Sequence changes in a nanobody against an Aeromonas phage tail assembly protein

The target is a phage tail assembly protein from Aeromonas; the sequence shown may be only one domain of it.

Target sequence: MSMKHQLRKPIQAHGEEIELLDMREPTGADIRELGLPYRINPEDSTIIVDARVVAKYISSLGAIPSSSVDQLSGGDFSALSMAVVGFFGNAE

Starting nanobody, numbered sequentially along the chain: QVQLQESGGGLVQAGGSLRLSCAVSGITVSSAVMYWYRQAPGKQRELVAIIDGDGTTMYADSAKGRFTISRDNTKNTVYLQMDNLKPEDTAVYYCNAFAGLRLYWGQGTQVTVSS

Predicted complex (target, then binder):
Amino acid sequence: MSMKHQLRKPIQAHGEEIELLDMREPTGADIRELGLPYRINPEDSTIIVDARVVAKYISSLGAIPSSSVDQLSGGDFSALSMAVVGFFGNAE
Amino acid sequence: QVQLQESGGGLVQAGGSLRLSCAVSGITVSSAVMYWYRQAPGKQRELVAIIDGDGTTMYADSAKGRFTISRDNTKNTVYLQMDNLKPEDTAVYYCNAFAGLRLYWGQGTQVTVSS
């Protein structure tokens, strides 16, 4: 199972320009290696998304180098961040 | 109080269509990231579709080409149009919202696709 995102701005990955990022679902191994992409604020129970960890998930799940993740527009990074968060929403 | 109420589920024959609705109160759907999930008997809940605040959509590979997420900001409602339904689409479908750094869940609506 994977989530697909049509990039607003193409990026360079593996020597090619890509316009579609296809992210696989994370596994327990991904969580052990990368940690959780969020934490819970204990004072008000809000979810604080950690962009640094999210970037690692985008790289790993999307099978692109971290340098390619650095090329994402803010809008594309934001959309992909919400997909990463969504993968963890099914734990409830 | 944030509330999400799914509706539109039911029994449909394979190849048929259904439109699910998620009526939202307490938050504005255009300011939220809205999700559809589904959970089949004996399986983990899986992410199906996303629509973010600016209208960007994303789909699971199992849904792409058959399902369409949309919203009506005047009705504060999110939809999942499901076409060419298959028995493996049988599941409880859940609406979810991420807004104000919090997640909110609906109660779910049952979709059953007979062969």

Every structure and every outcome below is computed, the binding effects being predictions scored on modelled interfaces, and none has been measured.

1. Round 1 tested the mutation Y35F. In the starting design, Tyr35 in CDR1 packed against the target's Gly86, and its side chain hydrogen-bonded to the backbone of the target's Met82. In the event of Y35F, affinity for the target will probably decrease by a large margin, so the starting design remained the best design so far. The model gave no dependable placement for Phe35. Phenylalanine keeps the aromatic ring but lacks the hydroxyl, so the lost hydrogen bond to Met82 is the likely cause.

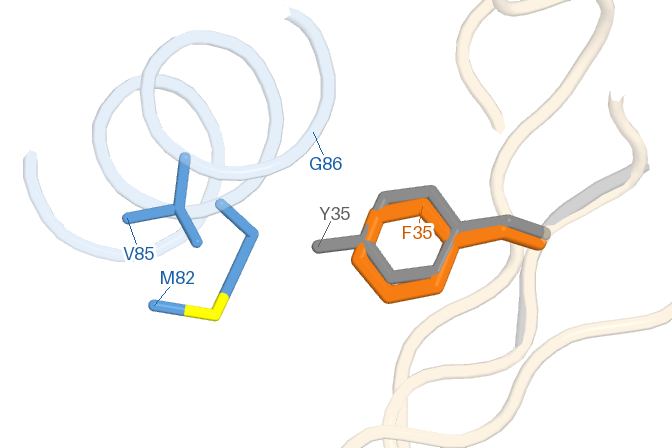
Close-up of Y35F, with the old side chain in gray, the new one in orange and the target's Met82, Val85 and Gly86 in blue. In every panel, a dashed line is a polar contact in that particular model; the text follows the consensus of the predictions, so the two can differ.

2. Round 2 tested M58W. Met58, in CDR2, packed on the target's His5 and Ala79. Predicted affinity annotation (M58W): steep decline from the best design so far, which was kept. No reliable contacts could be assigned to Trp58. Tryptophan is much bulkier than methionine, and the space beside His5 and Ala79 may not admit it.

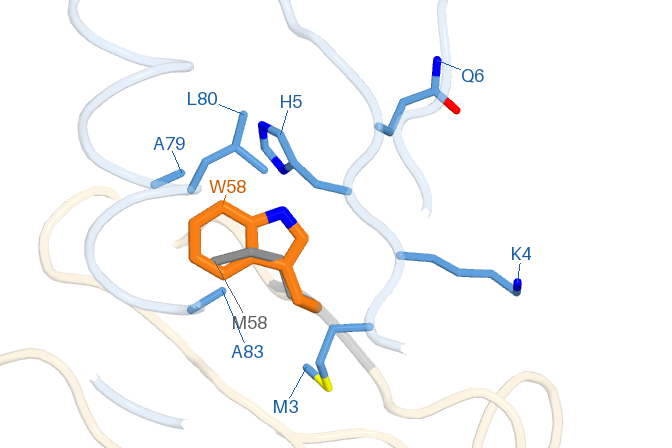
Close-up of M58W, the variant laid onto the earlier design's pose, with the target's Met3, Lys4, His5, Gln6, Ala79, Leu80 and Ala83.

3. Round 3 combined Y35D, F98Y and L103S. Tyr35 made the Met82 and Gly86 contacts already described. In CDR3, Phe98 packed on the target's Ile47, Val49 and Met82, and Leu103 packed on Ile47. Relative to the best design so far, the three mutations together were predicted to make the interaction with the target much weaker, and none was carried forward. The modelled complex was too uncertain to read new contacts from. All three replacements are more polar than the residues they replaced, which probably suits this largely nonpolar patch poorly, but the round cannot apportion the loss.

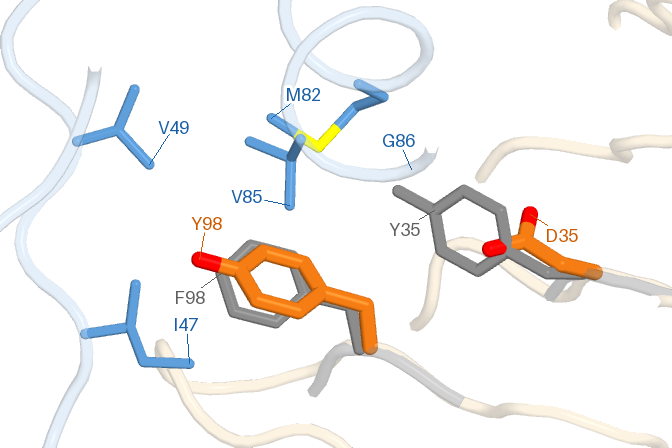
Close-up of F98Y and Y35D, the variant laid onto the earlier design's pose, with the target's Ile47, Val49, Met82, Val85 and Gly86.

4. Round 4 combined T56Q, Y59Q and L103I. The side chain of Thr56 in CDR2 hydrogen-bonded to the target's Arg8. Tyr59, also in CDR2, paired with the target's Lys4 backbone to backbone, and Leu103 packed on Ile47. T56Q, Y59Q and L103I in the binder, when compared with the best design so far, produce far looser predicted binding, and the design was left unchanged. The model did not settle on a trustworthy arrangement for any of the three new residues. The contacts do not show which mutation was responsible.

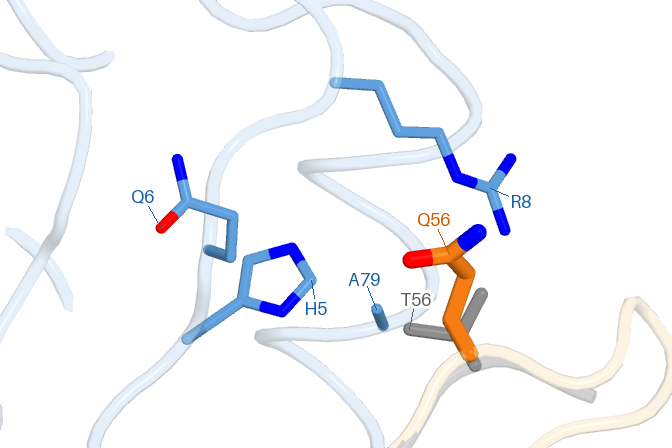
Close-up of T56Q, with the target's His5, Gln6, Arg8 and Ala79.

5. Round 5 combined Y35S, T56I and F98V. The residues replaced were Tyr35, at the target's Met82 and Gly86; Thr56, hydrogen-bonded to Arg8; and Phe98, packed on Ile47, Val49 and Met82. Y35S, T56I and F98V / the target: strongly unfavorable, by prediction, and the best design so far stood. Again the new side chains had no well-defined position. Isoleucine cannot replace threonine's side-chain hydrogen bond, and serine and valine are smaller than the aromatic residues they replaced; any of these losses could have contributed.

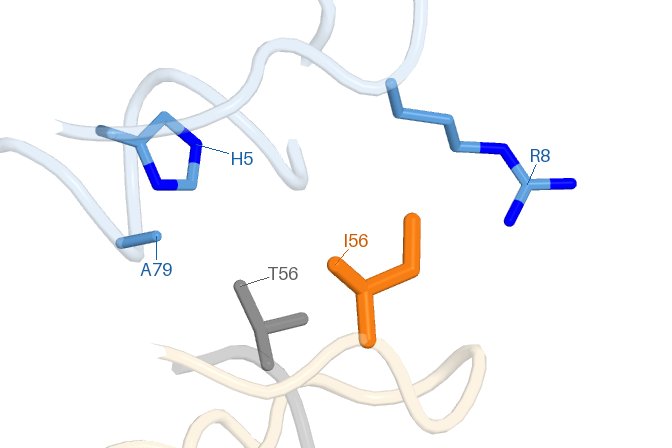
Close-up of T56I, with the target's His5, Arg8 and Ala79.

6. Round 6 combined L101T and L103F, both in CDR3. Leu101 packed on the target's Thr46 and paired with Ile47 backbone to backbone, while Leu103 packed on Ile47. It is binding to the target that is assessed for the L101T and L103F variant; it is predicted to bind more strongly than the best design so far, and both mutations were carried forward. Thr101 kept both contacts of Leu101. Phe103 still packed on Ile47 and also reached the target's Val85 and Gly89, while the binder's Arg102 no longer packed on Thr46. The larger aromatic side chain at 103 may explain the gain, although the two mutations were not separated.

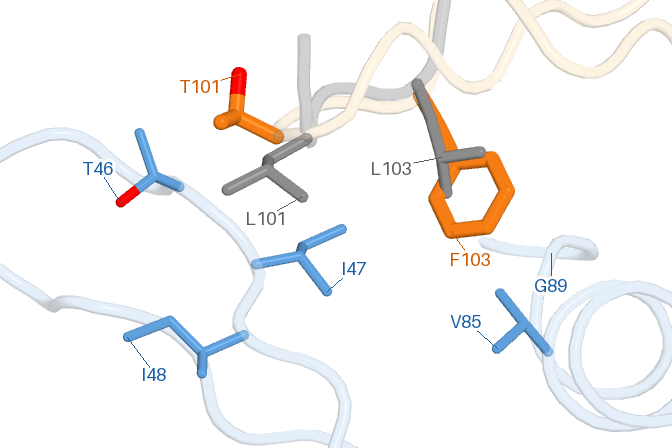
Close-up of L101T and L103F, with the target's Thr46, Ile47, Ile48, Val85 and Gly89.

7. Round 7 tested G100N. Gly100, in CDR3, had no lasting contact with the target. In the event of G100N, affinity for the target will probably stay put, and the mutation was not adopted. Asn100 made no lasting contact either, and the binder's Phe98 no longer packed on the target's Val49. A residue that does not engage the target before or after the change would be expected to matter little.

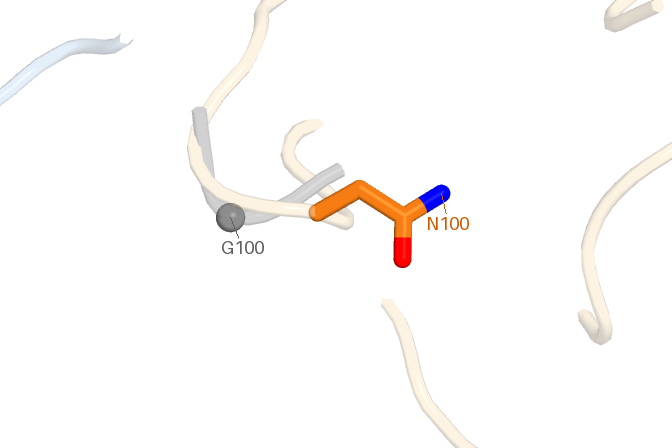
Close-up of G100N, where no target residue is close enough to be drawn.

8. Round 8 tested Y35I, again replacing the tyrosine that packed on the target's Gly86 and hydrogen-bonded to the backbone of Met82. Predicted affinity annotation (Y35I): large decline from the best design so far, which was retained. Ile35 could not be placed with any assurance. Isoleucine is hydrophobic but has neither an aromatic ring nor a hydroxyl, so it probably cannot replace what tyrosine supplied.

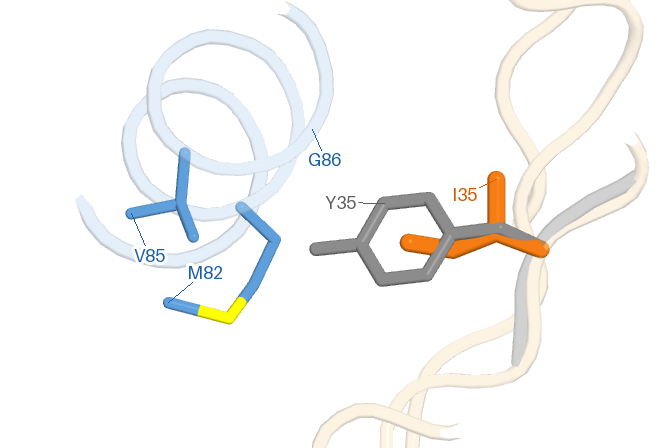
Close-up of Y35I, the variant laid onto the earlier design's pose, with the target's Met82, Val85 and Gly86.

9. Round 9 tested Y35T at the same position, with the same Met82 and Gly86 contacts at stake. Relative to the best design so far, Y35T was predicted to make the interaction with the target much weaker, and it was dropped. The model offered no firm contacts for Thr35. Threonine has a hydroxyl but is far smaller than tyrosine, which suggests that a hydroxyl alone is not enough here.

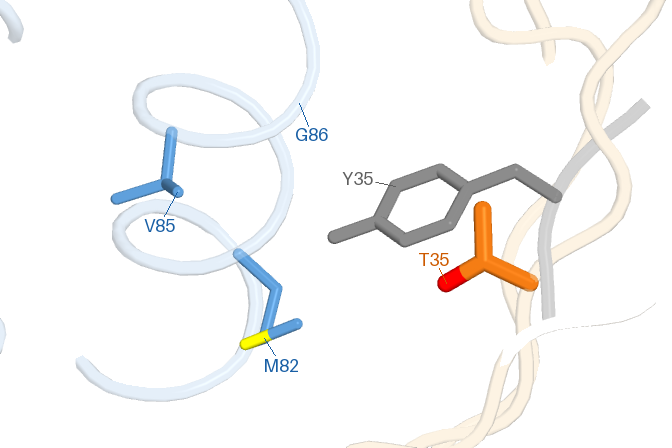
Close-up of Y35T, with the target's Met82, Val85 and Gly86.

10. Round 10 combined Y35L and I50K. Tyr35 held its usual contacts, and Ile50 in CDR2 packed on the target's Met3 and Ala83. Y35L and I50K in the binder, when compared with the best design so far, produce much looser predicted binding, and neither was carried forward. No credible interface was returned for the pair. Lysine would bring a positive charge to a nonpolar contact, a plausible handicap, but the loss of Tyr35 in the same variant prevents a separate verdict on position 50.

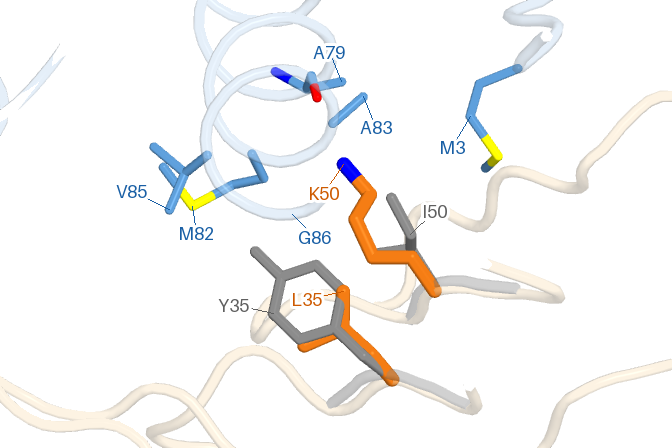
Close-up of I50K and Y35L, the variant laid onto the earlier design's pose, with the target's Met3, Ala79, Met82, Ala83, Val85 and Gly86.

11. Round 11 combined S31I, G100N and T101Q. Ser31 in CDR1 and Gly100 had no lasting target contact; Thr101 packed on the target's Thr46 and paired with Ile47 backbone to backbone. S31I, G100N and T101Q / the target: favorable, by prediction, and all three were carried forward. Gln101 preserved both contacts of Thr101, Asn100 came only marginally near Thr46, and Ile31 still made no lasting contact. Elsewhere, the side chain of the binder's Asp61 gained a hydrogen bond to the backbone of the target's Ser2, while Phe98 lost its packing on Val49. G100N alone had been neutral, so the gain probably needed at least one of the other two mutations; the contacts do not say which.

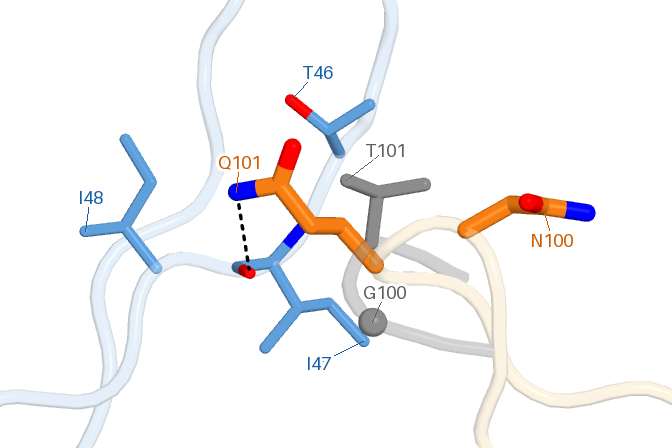
Close-up of T101Q and G100N, with the target's Thr46, Ile47 and Ile48.

12. Round 12 combined Y35A and D54S. Tyr35 kept its contacts with Met82 and Gly86, while Asp54 in CDR2, which formed a salt bridge with the target's Arg8 in the starting design, was now only marginally in touch with it. It is binding to the target that is assessed for the Y35A and D54S variant; it is predicted to bind far less strongly than the best design so far, which was kept. Neither new residue had a dependable position. Alanine removes both the ring and the hydroxyl of Tyr35, probably a sufficient cause given the earlier single mutations there; the part played by D54S is unresolved.

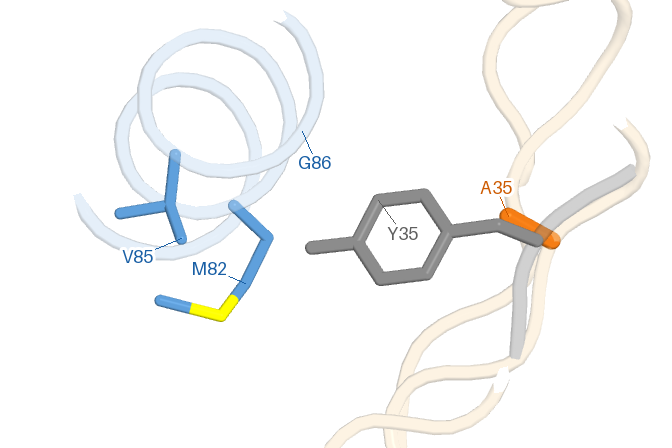
Close-up of Y35A, the variant laid onto the earlier design's pose, with the target's Met82, Val85 and Gly86.

13. Round 13 tested N96Y. Asn96, in CDR3, made only marginal contact with the target's Gly89. In the event of N96Y, affinity for the target will probably decrease sharply, and the mutation was rejected. Tyr96 did pack on the target's Met82, but the whole binding pose shifted. Asp61 lost its side-chain hydrogen bond to the backbone of Ser2, and Trp105 lost its packing on Gly89. The much larger side chain may have displaced the binder, costing more than the new contact returned.

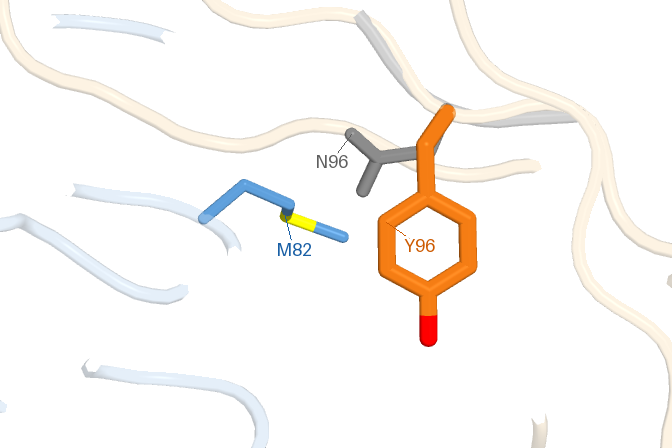
Close-up of N96Y, the old binder laid onto the new pose, with the target's Met82.

14. Round 14 combined N100G and F103L. Asn100 was marginally near the target's Thr46, and Phe103 packed on Ile47, Val85 and Gly89. Predicted affinity annotation (N100G and F103L): no real departure from the best design so far, which kept Asn100 and Phe103. Leu103 held on to Ile47 but lost Val85 and Gly89, and Gly100 stayed marginal. Phe98 gained packing on Met82, while Asp61 lost its side-chain hydrogen bond to Ser2. These gains and losses may roughly cancel.

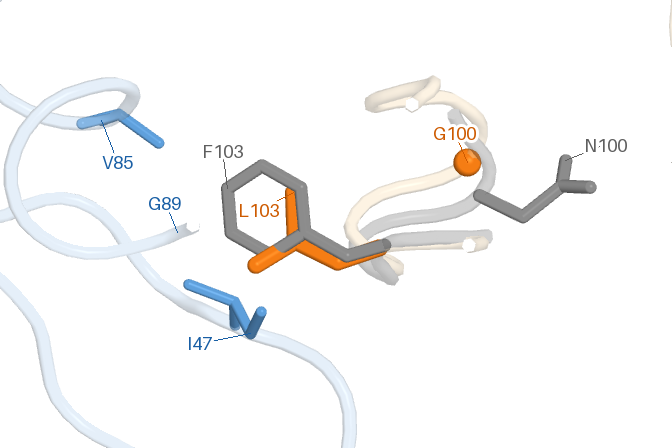
Close-up of F103L and N100G, with the target's Ile47, Val85 and Gly89.

15. Round 15 tested Y35S on its own, again at the residue contacting the target's Met82 and Gly86. Relative to the best design so far, Y35S was predicted to make the interaction with the target much weaker, and tyrosine stayed. No settled contacts emerged for Ser35. Like threonine, serine has a hydroxyl but little bulk, which probably leaves the site underfilled.

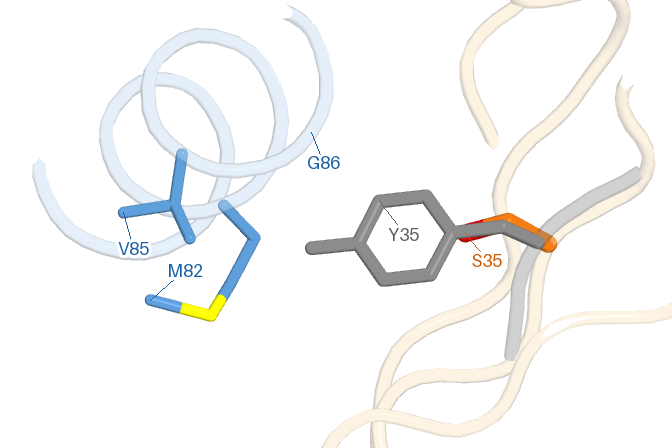
Close-up of Y35S, the variant laid onto the earlier design's pose, with the target's Met82, Val85 and Gly86.

16. Round 16 tested D52T. Asp52, in CDR2, made only marginal contact with the target's Ala79. D52T in the binder, when compared with the best design so far, produces tighter predicted binding, and it was carried forward. Thr52 had no lasting target contact, while the binder's Asp61 gained packing on the target's Met1. Removing a negative charge near a nonpolar alanine may have helped, though the contacts do not establish this.

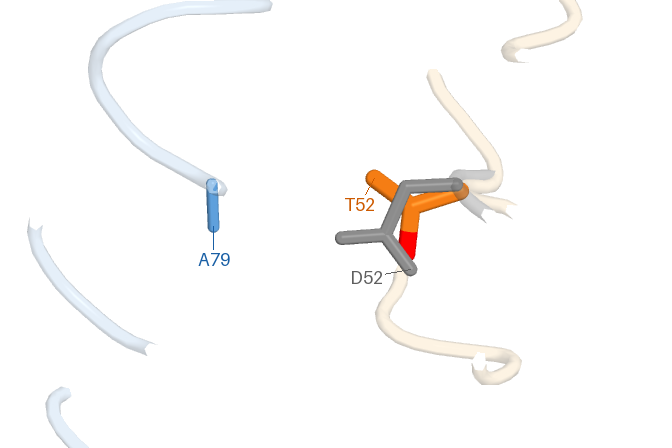
Close-up of D52T, with the target's Ala79.

17. Round 17 tested V33R. Val33, in CDR1, packed on the target's Met82. V33R / the target: strongly unfavorable, by prediction, and valine was retained. The model could not position Arg33 convincingly. A long, charged side chain is probably a poor match for a contact with nonpolar Met82.

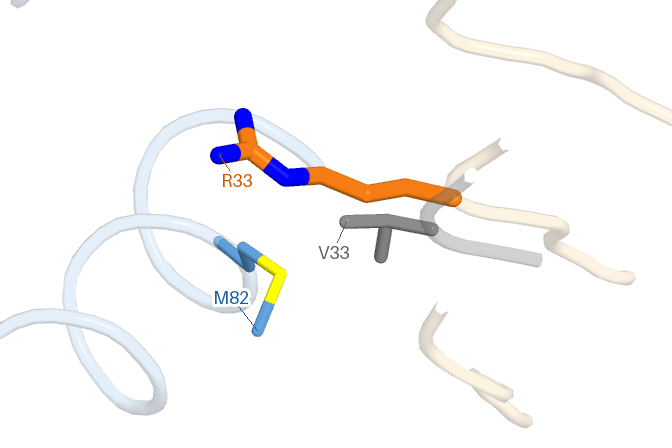
Close-up of V33R, with the target's Met82.

The overall best design was therefore the one from round 16, carrying S31I, D52T, G100N, L101Q and L103F relative to the start. It was predicted to bind far better than the starting design.

Final sequence: QVQLQESGGGLVQAGGSLRLSCAVSGITVSIAVMYWYRQAPGKQRELVAIITGDGTTMYADSAKGRFTISRDNTKNTVYLQMDNLKPEDTAVYYCNAFANQRFYWGQGTQVTVSS

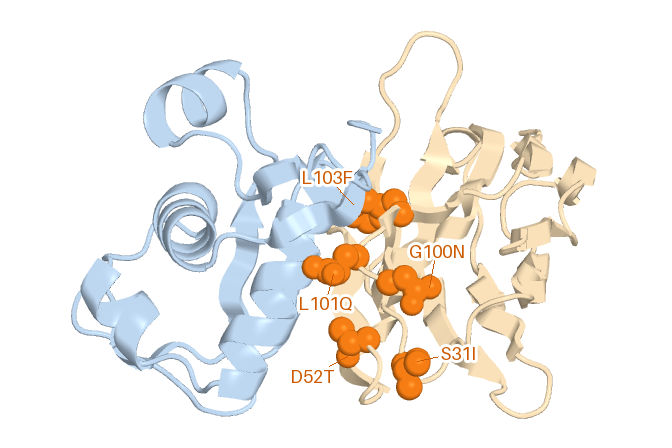
The whole final complex, with the target in pale blue, the binder in pale orange and the side chains that differ from the start as orange spheres.

The predictions favor a binder that presents a mostly nonpolar surface to this target, with a few well-placed polar contacts. Position 35 is the clearest requirement: tyrosine, with both its ring and its hydroxyl, at the target's Met82 and Gly86. Phenylalanine, isoleucine, threonine and serine each failed there in prediction as single mutations. Position 33 favors a small nonpolar residue over arginine, and position 58 favors methionine over tryptophan. Position 96 is best kept as asparagine rather than tyrosine, whose added contact came with a shifted pose.

In CDR3, position 101 tolerates different side chains while its backbone pairs with the target's Ile47; in the final model, the Gln101 side chain also hydrogen-bonds to that residue's backbone. Position 103 favors a hydrophobic side chain. Phenylalanine reaches more of the target, but leucine fared about as well when paired with N100G, so the ring is not shown to be essential. Position 100 appears permissive, and threonine is favored over aspartate at position 52.

Other positions remain less certain. Nonpolar Ile50 and Phe98, and Asp54 and Thr56 facing the target's Arg8, all contribute contacts to the final model, but their replacements were tested only alongside other mutations. Keeping them is the cautious choice. The main things to avoid are losing Tyr35, placing charge against Met82, and adding bulk at positions 58 or 96.